Designing a nanobody against a lipocalin-like protein

A site that mixes oily and charged side chains poses a chemical problem: how to cover the oily patches without burying polar groups that have no partner. Here the site belongs to a lipocalin-like domain-containing protein from an Alphaproteobacteria bacterium. All structures and outcomes below are computed predictions, untested by experiment.

Target, possibly one domain of the protein: MGIKLEELDGRYEIRSETSDGGPYRINGDGVTEVKDGRTYRKDQNGFIWESRFSISGKDKIMLESTLDPSLADEDFFIKDNKNNLTREKVTYKGELIVREERGRLVLRGEIKHGIVTTRITMTRINA

Starting nanobody: QVKLEESGGGSVQTGGSLRLTCAASGRGVSELALGWFRQAPGKEREFVSGITNRLIPFGYADSVKGRFTISRDNAKNTVDLQMNSLKPEDTAIYYCAALEEQTGHLFISYKAYWGQGTQVTVSS

The two are predicted to dock like this:
């Protein structure tokens, strides 16, 4: 029985860590709303993070996430796929595995842009 | 508070070399990545190269690869940019930067703290 896109709707806690070729570094925790397979977030520094989910298998989804620094403070930079600092938009892609853990929907996997890799766990919050 | 002081700028002919040096000081500077950016007239500031506090270079702009070399001396808290085979297109104000890692949701970003800049002019 495969998961359907609308079954992903809800609020999620996000834990993640990112490597840019070196050791993984833990990112701050976050909460996001998934609706119709999409998310949108503007953080306190003006970065815009948008994601889109699609079904890629029975218990698998594809996540495409775009990080846009263009509205952030001009002194803030992110790494591109060549390990250079940029203010241009970067898109990460990867597959997440969908499981039920302790009565909660959990999405786990990695998304990548070149050598930049983010390991992500999204846990749906009962609300 | 981080302070950054650039030196070594000037005028050279095409094909020449310059070595830029940045002296970094302040609490915590030894834990930060350091780097160089440049801004040509009428253009946005662009990343040139960076180097970690463990002396590992990261990134070189495509336009400078093979010609520029970044290096760092942790005992002196200096970062250098050796610029060889200079071209008129390298003409810019070069800025030293201290790069403070910022963590956010799902990503790592860097906040740059800037020096005053040093002019590099490459004539035909």

Numbering is sequential along each chain, without an antibody scheme. Swaps are always in the binder: positions 54–59 lie in its CDR2 loop and 99–112 in CDR3. Each round is built on and compared with the running best, initially the starting nanobody.

1. What does p.Gly104Asp + p.His105Pro + p.Phe107Gly do, when Gly104 hydrogen-bonds to target Gly28, His105 to target Gly28, Asp29 and Arg41, and Phe107 lies against target Phe47, Trp49 and Leu67? It outperforms the start in silico and becomes the running best. Asp104 and Pro105 meet target Trp49, Pro105's backbone bonds to target Ser16 and Asn27, and Gly107 makes little contact. Binder Arg54 gains a salt bridge to target Asp20. Rigid proline and flexible glycine may together reseat the loop.

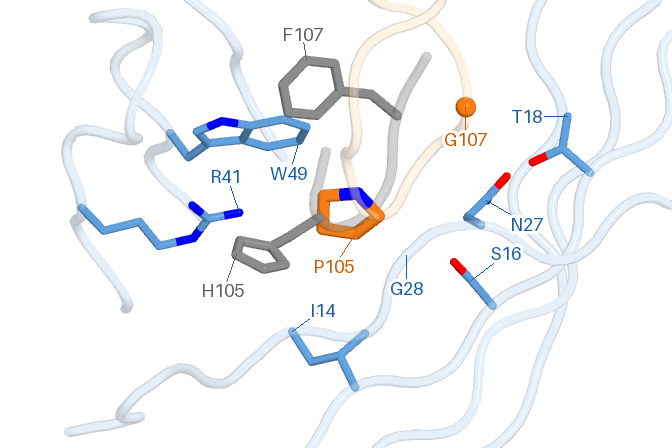
The swaps p.His105Pro + p.Phe107Gly near target Ser16, Asn27 and Trp49, with old side chains gray, new ones orange and target residues blue. Throughout, dashed lines are the polar contacts of just the one model drawn; only those that persist from model to model count as bonds in the text.

2. Binder Phe58 touches target Lys79 and Leu85, Ile108 nestles among target Ile78, Lys79, Tyr92 and His113, and Ser109 touches target Phe47. How does p.Phe58Tyr + p.Ile108Val + p.Ser109Arg fare? The design underperforms in silico. Tyr58 keeps the same partners and Arg109 pairs with target Asp43, but Val108 shifts to target Thr18, losing the backbone bond to Lys79. The new salt bridge may not repay that displacement.

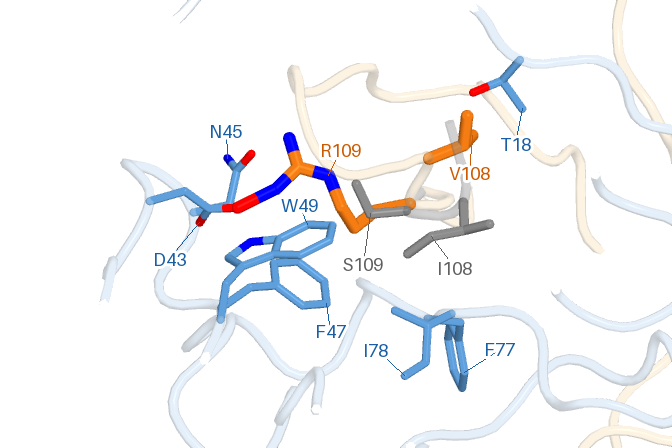
The swaps p.Ile108Val + p.Ser109Arg near target Thr18, Asp43 and Phe47.

3. What follows from p.Phe58Tyr + p.Ser109Asp + p.Ala112Leu, where Phe58 touches target Lys79 and Leu85, Ser109 target Phe47, and Ala112 target Asp75 and Phe77? It underperforms heavily in silico. Tyr58 and Leu112 keep their predecessors' contacts, while Asp109 sits close to target Asp43. Repulsion between the carboxylates is a plausible contributor.

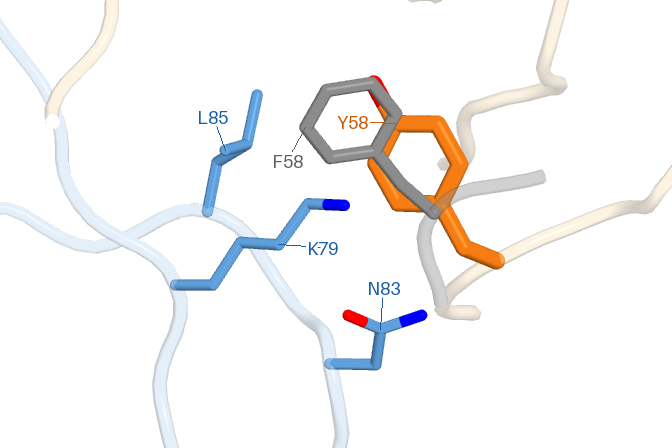
The swap p.Phe58Tyr near target Lys79 and Leu85.

4. Binder Leu106 rests against target Trp49 and Tyr92, its backbone bonded to target Thr18 and Thr118. Ile108 meets target Ile78 and Tyr92, and Ala112 target Asp75 and Phe77. What about p.Leu106Ala + p.Ile108Leu + p.Ala112Trp? In silico it underperforms by a wide margin. No reliable binding arrangement emerges, so contacts cannot explain the result, though alanine might leave a cavity and tryptophan might crowd its neighbours.

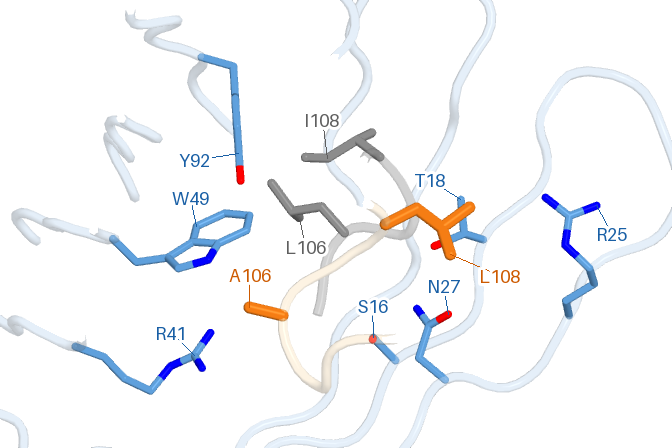
The swaps p.Leu106Ala + p.Ile108Leu with target Thr18, Trp49 and Tyr92.

5. How does p.Gly107Ala + p.Ser109Thr + p.Tyr110Trp compare, given that Gly107 grazes target Thr18 and Asn27, Ser109 touches target Phe47, and Tyr110 leans on target Lys79 and Leu85 with a backbone bond to Phe77? It underperforms in silico. Ala107 reaches target Trp49, Thr109 adds target Ile78, and Trp110 keeps tyrosine's partners. However, binder Arg54 loses target Asp20 and binder Asp104 nears target Asp43, suggesting a costly loop shift.

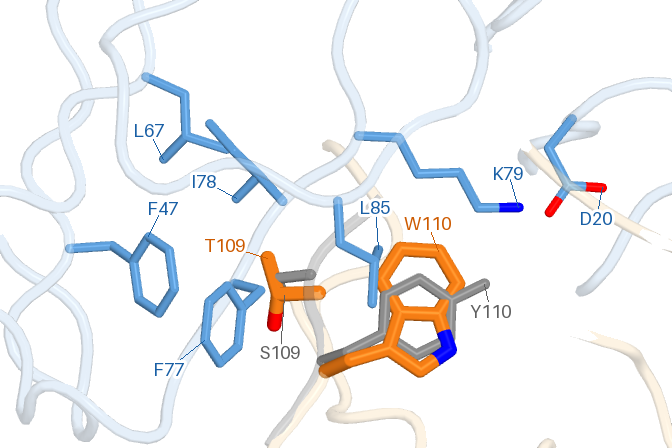
The swaps p.Ser109Thr + p.Tyr110Trp near target Phe47, Ile78, Lys79 and Leu85.

6. Binder Pro57 makes a backbone bond to target Asn83, while Leu99 and Tyr110 both touch target Leu85. What comes of p.Pro57Phe + p.Leu99Phe + p.Tyr110Ile? The result underperforms sharply in silico. Phe99 and Ile110 still reach Leu85, but Phe57 loses the Asn83 bond. Proline may hold CDR2 in a shape that suits this target loop.

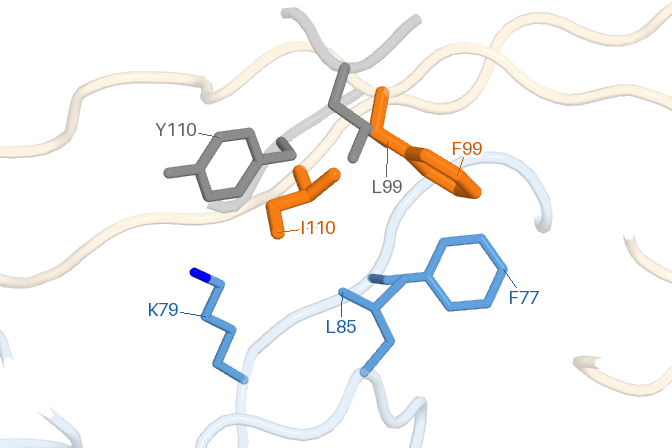
The swaps p.Leu99Phe + p.Tyr110Ile near target Phe77, Lys79 and Leu85.

7. What happens with p.Leu99Thr + p.Leu106Met + p.Gly107Met, when Leu99 touches target Leu85, Leu106 sits against target Trp49 and Tyr92, and Gly107 skims target Thr18 and Asn27? It falls far behind, underperforming in silico. Thr99 scarcely reaches Leu85, and Met106 moves toward target Ile14, losing its backbone bonds. Met107 takes over target Tyr92 and His113, while binder Ile108 loses Tyr92, so the added bulk probably displaces existing packing.

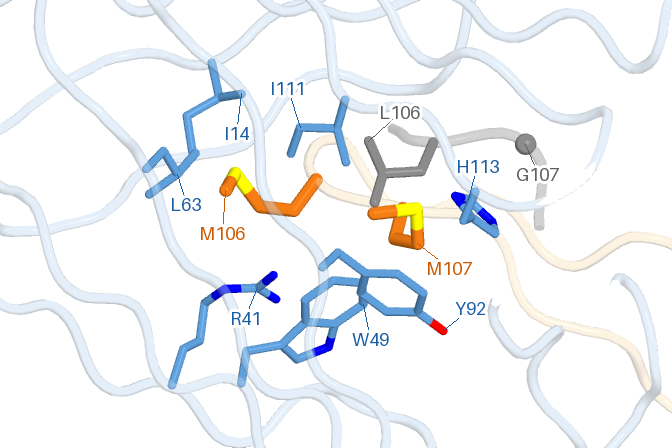
The swaps p.Leu106Met + p.Gly107Met near target Ile14, Trp49 and Tyr92, with the old binder laid onto the new pose.

8. Binder Arg54 pairs with target Asp20 near target Arg25, Pro57 bonds to target Asn83, and Phe58 covers target Lys79 and Leu85. What does p.Arg54Leu + p.Pro57Arg + p.Phe58Lys bring? This version underperforms severely in silico. Leu54 finds no lasting partner, Arg57 bonds to Asp20's backbone, and Lys58 only brushes Asn83. Losing both a salt bridge and an aromatic contact likely outweighs the new bond.

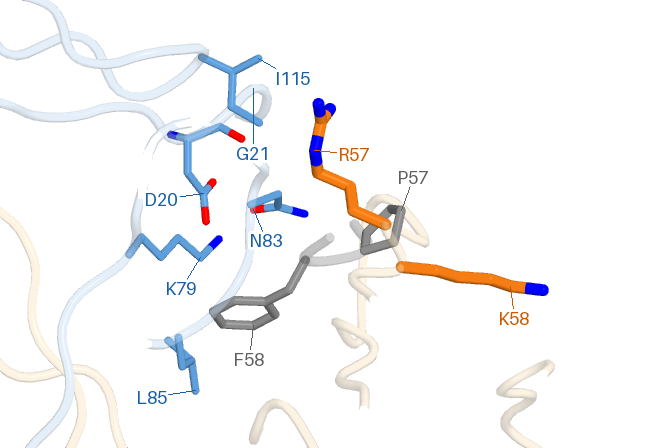
The swaps p.Pro57Arg + p.Phe58Lys near target Asp20, Asn83 and Leu85.

9. Where does p.Arg54Asn + p.Leu106Tyr + p.Ser109Gly land, with Arg54 paired to target Asp20, Leu106 against target Trp49 and Tyr92, and Ser109 on target Phe47? It underperforms greatly in silico. Asn54 and Gly109 hardly reach their old partners. Tyr106 meets target Trp49 and Ile120 but lacks the backbone bonds to Thr18 and Thr118, perhaps because its ring cannot sit where leucine does.

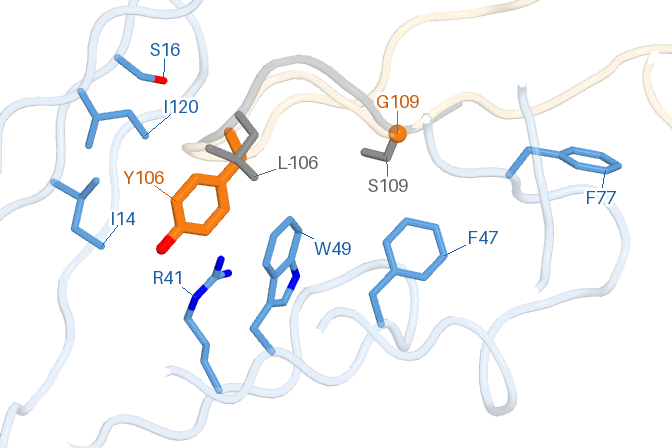
The swaps p.Leu106Tyr + p.Ser109Gly near target Phe47, Trp49 and Ile120.

10. Binder Pro105 touches target Ser16, Asn27 and Trp49, Gly107 grazes target Thr18 and Asn27, and Ile108 meets target Ile78 and Tyr92. What is the effect of p.Pro105Leu + p.Gly107Thr + p.Ile108Leu? It roughly ties in silico, and the running best stays. Leu105 keeps the backbone bonds, Thr107 hydrogen-bonds to target Asp43 and Trp49, and Leu108 moves to target Thr18, Asp20 and Arg25. These contacts may offset the loss of binder Arg54's salt bridge.

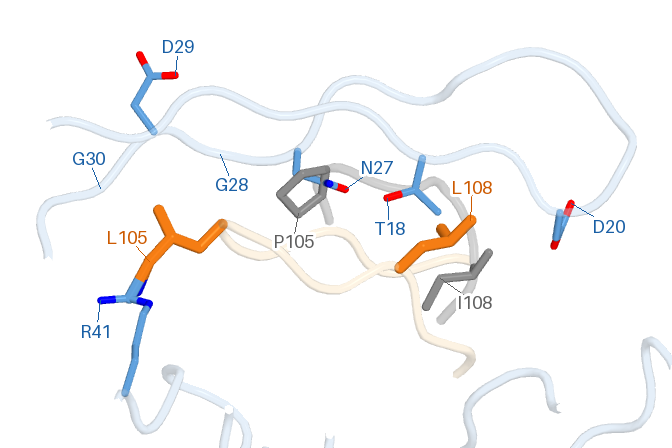
The swaps p.Pro105Leu + p.Ile108Leu near target Thr18, Asp20 and Arg41, with the old binder laid onto the new pose.

11. How does p.Ile108Trp + p.Ser109Leu + p.Tyr110Thr do, when Ile108 contacts target Ile78 and Tyr92, Ser109 target Phe47, and Tyr110 target Lys79 and Leu85? In silico, it underperforms. Leu109 adds target Trp49, but Trp108 relocates to target Thr18, Asp20 and Arg25, and Thr110 loses Lys79. Tryptophan may be too large for isoleucine's niche, and threonine too short to replace tyrosine.

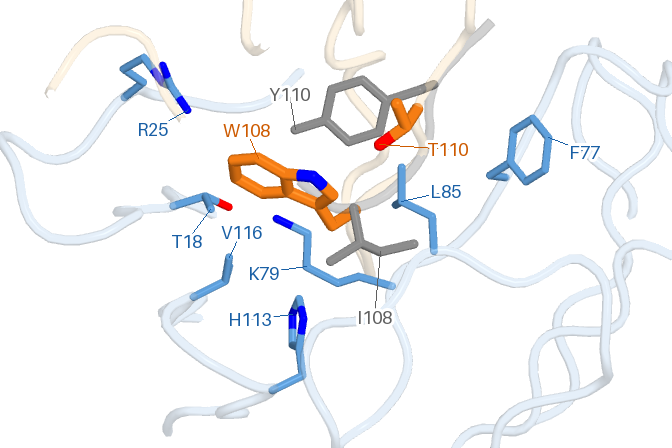
The swaps p.Ile108Trp + p.Tyr110Thr near target Thr18, Arg25, Lys79 and Leu85.

12. Binder Ile56 lightly touches target Asp20, Gly22 and Ile115, Leu99 meets target Leu85, and Leu106 target Trp49 and Tyr92. What results from p.Ile56Phe + p.Leu99Arg + p.Leu106Met? The design underperforms drastically in silico. Phe56 has no stable contact, and Met106 keeps its backbone bonds but trades Tyr92 for target Ile111. Arg99 brings a charge against oily Leu85, which may explain why binder Phe37, Phe47 and Phe58 each lose contacts.

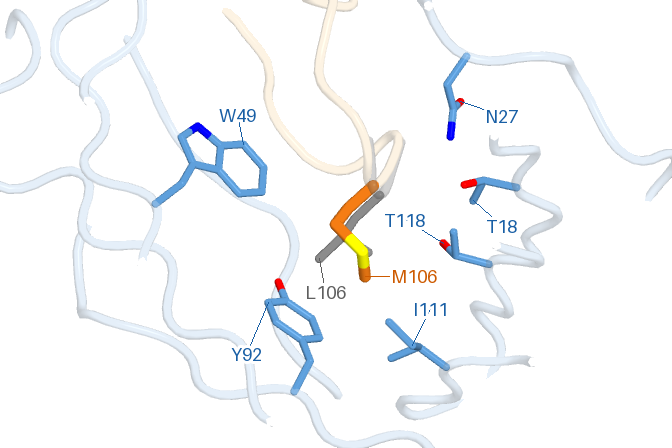
The swap p.Leu106Met near target Trp49, Tyr92 and Ile111.

13. What does p.Arg54Gln + p.Gly59Glu + p.Gln102His change, with Arg54 paired to target Asp20, Gly59 backbone-bonded to target Asn83, and Gln102 touching target Asn45 and Phe76? It underperforms by a long way in silico. Gln54 loses the salt bridge and His102 the Asn45 hydrogen bond. Glu59 retains Asn83, but binder Tyr60 loses its bond to target Asn84. Weaker anchoring around CDR2 is a likely cause.

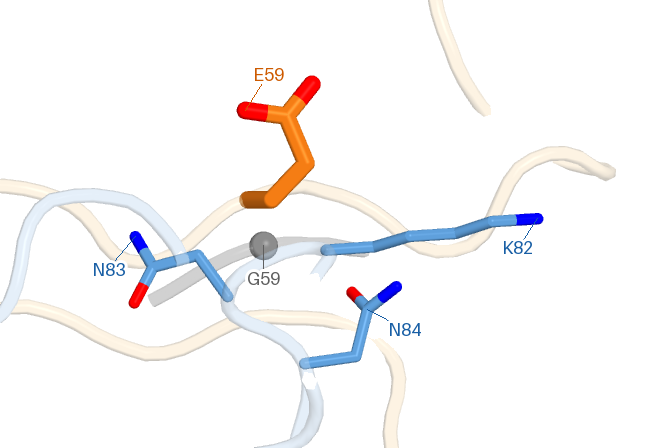
The swap p.Gly59Glu near target Lys82, Asn83 and Asn84.

14. Binder Pro57 bonds to target Asn83, Pro105 to target Ser16 and Asn27, and Ile108 lies by target Ile78 and Tyr92. How does p.Pro57Ile + p.Pro105Ala + p.Ile108Phe turn out? It underperforms the running best in silico. Phe108 keeps the backbone bond to target Lys79 and spreads across target Tyr92, Ile111, His113 and Val116. Ile57 and Ala105 lose the prolines' backbone bonds, which may cost more than the ring adds.

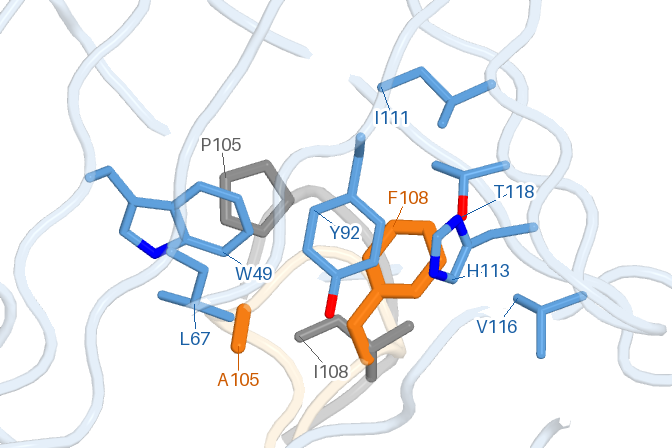
The swaps p.Pro105Ala + p.Ile108Phe near target Trp49, Tyr92 and His113.

15. What comes of p.Thr103Asp + p.Ile108Val + p.Ser109Leu, where Thr103 touches target Gly28, Ile108 target Ile78, Lys79, Tyr92 and His113, and Ser109 target Phe47? It outperforms the running best in silico and replaces it. Asp103 hydrogen-bonds to Gly28's backbone, Val108 keeps Ile78, Tyr92 and the Lys79 bond, and Leu109 spans target Phe47, Trp49 and Leu67. Filling that oily patch without dislodging the loop probably helps. Val108 and Leu109 each also appear in an underperforming design, so the credit belongs to the combination.

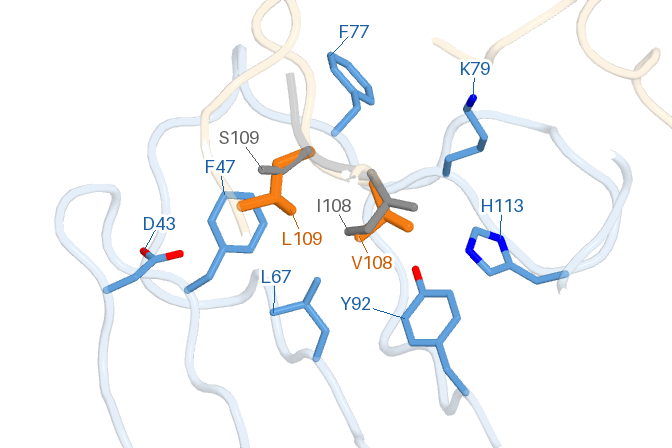
The swaps p.Ile108Val + p.Ser109Leu near target Phe47, Leu67, Lys79 and Tyr92.

The overall best carries the swaps of rounds 1 and 15, and outperforms the start in silico with a confidently predicted interface.

Final nanobody: QVKLEESGGGSVQTGGSLRLTCAASGRGVSELALGWFRQAPGKEREFVSGITNRLIPFGYADSVKGRFTISRDNAKNTVDLQMNSLKPEDTAIYYCAALEEQDDPLGVLYKAYWGQGTQVTVSS

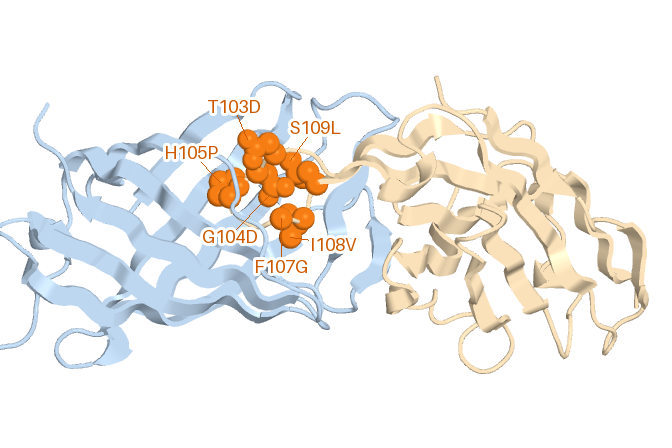
The final complex, with the target pale blue, the binder pale orange and side chains that differ from the start as orange spheres.

What does this target want? No swap is tested alone, so these preferences are inferences. The predictions favor aliphatic side chains on its hydrophobic strands: binder Leu106 against target Trp49 and Tyr92, valine or isoleucine at binder 108 beside target Ile78, and binder Leu109 across target Phe47, Trp49 and Leu67. Binder Asp103, Asp104, Pro105 and Gly107 accompany this packing, though round 10 shows a comparable alternative arrangement.

They also favor covering target Leu85 with binder Leu99 and the rings of binder Phe37, Phe47, Phe58 and Tyr110. At the polar edges, they favor binder Arg54 opposite target Asp20, binder Pro57 and Gly59 along target Asn83, and CDR3 backbone bonds to target Asp75, Phe77 and Lys79.

The predictions argue against replacing binder Arg54, Leu99 or Leu106, since every design that does so underperforms heavily. They also disfavor a charged side chain at binder 109 and bulk that pushes CDR3 out of place.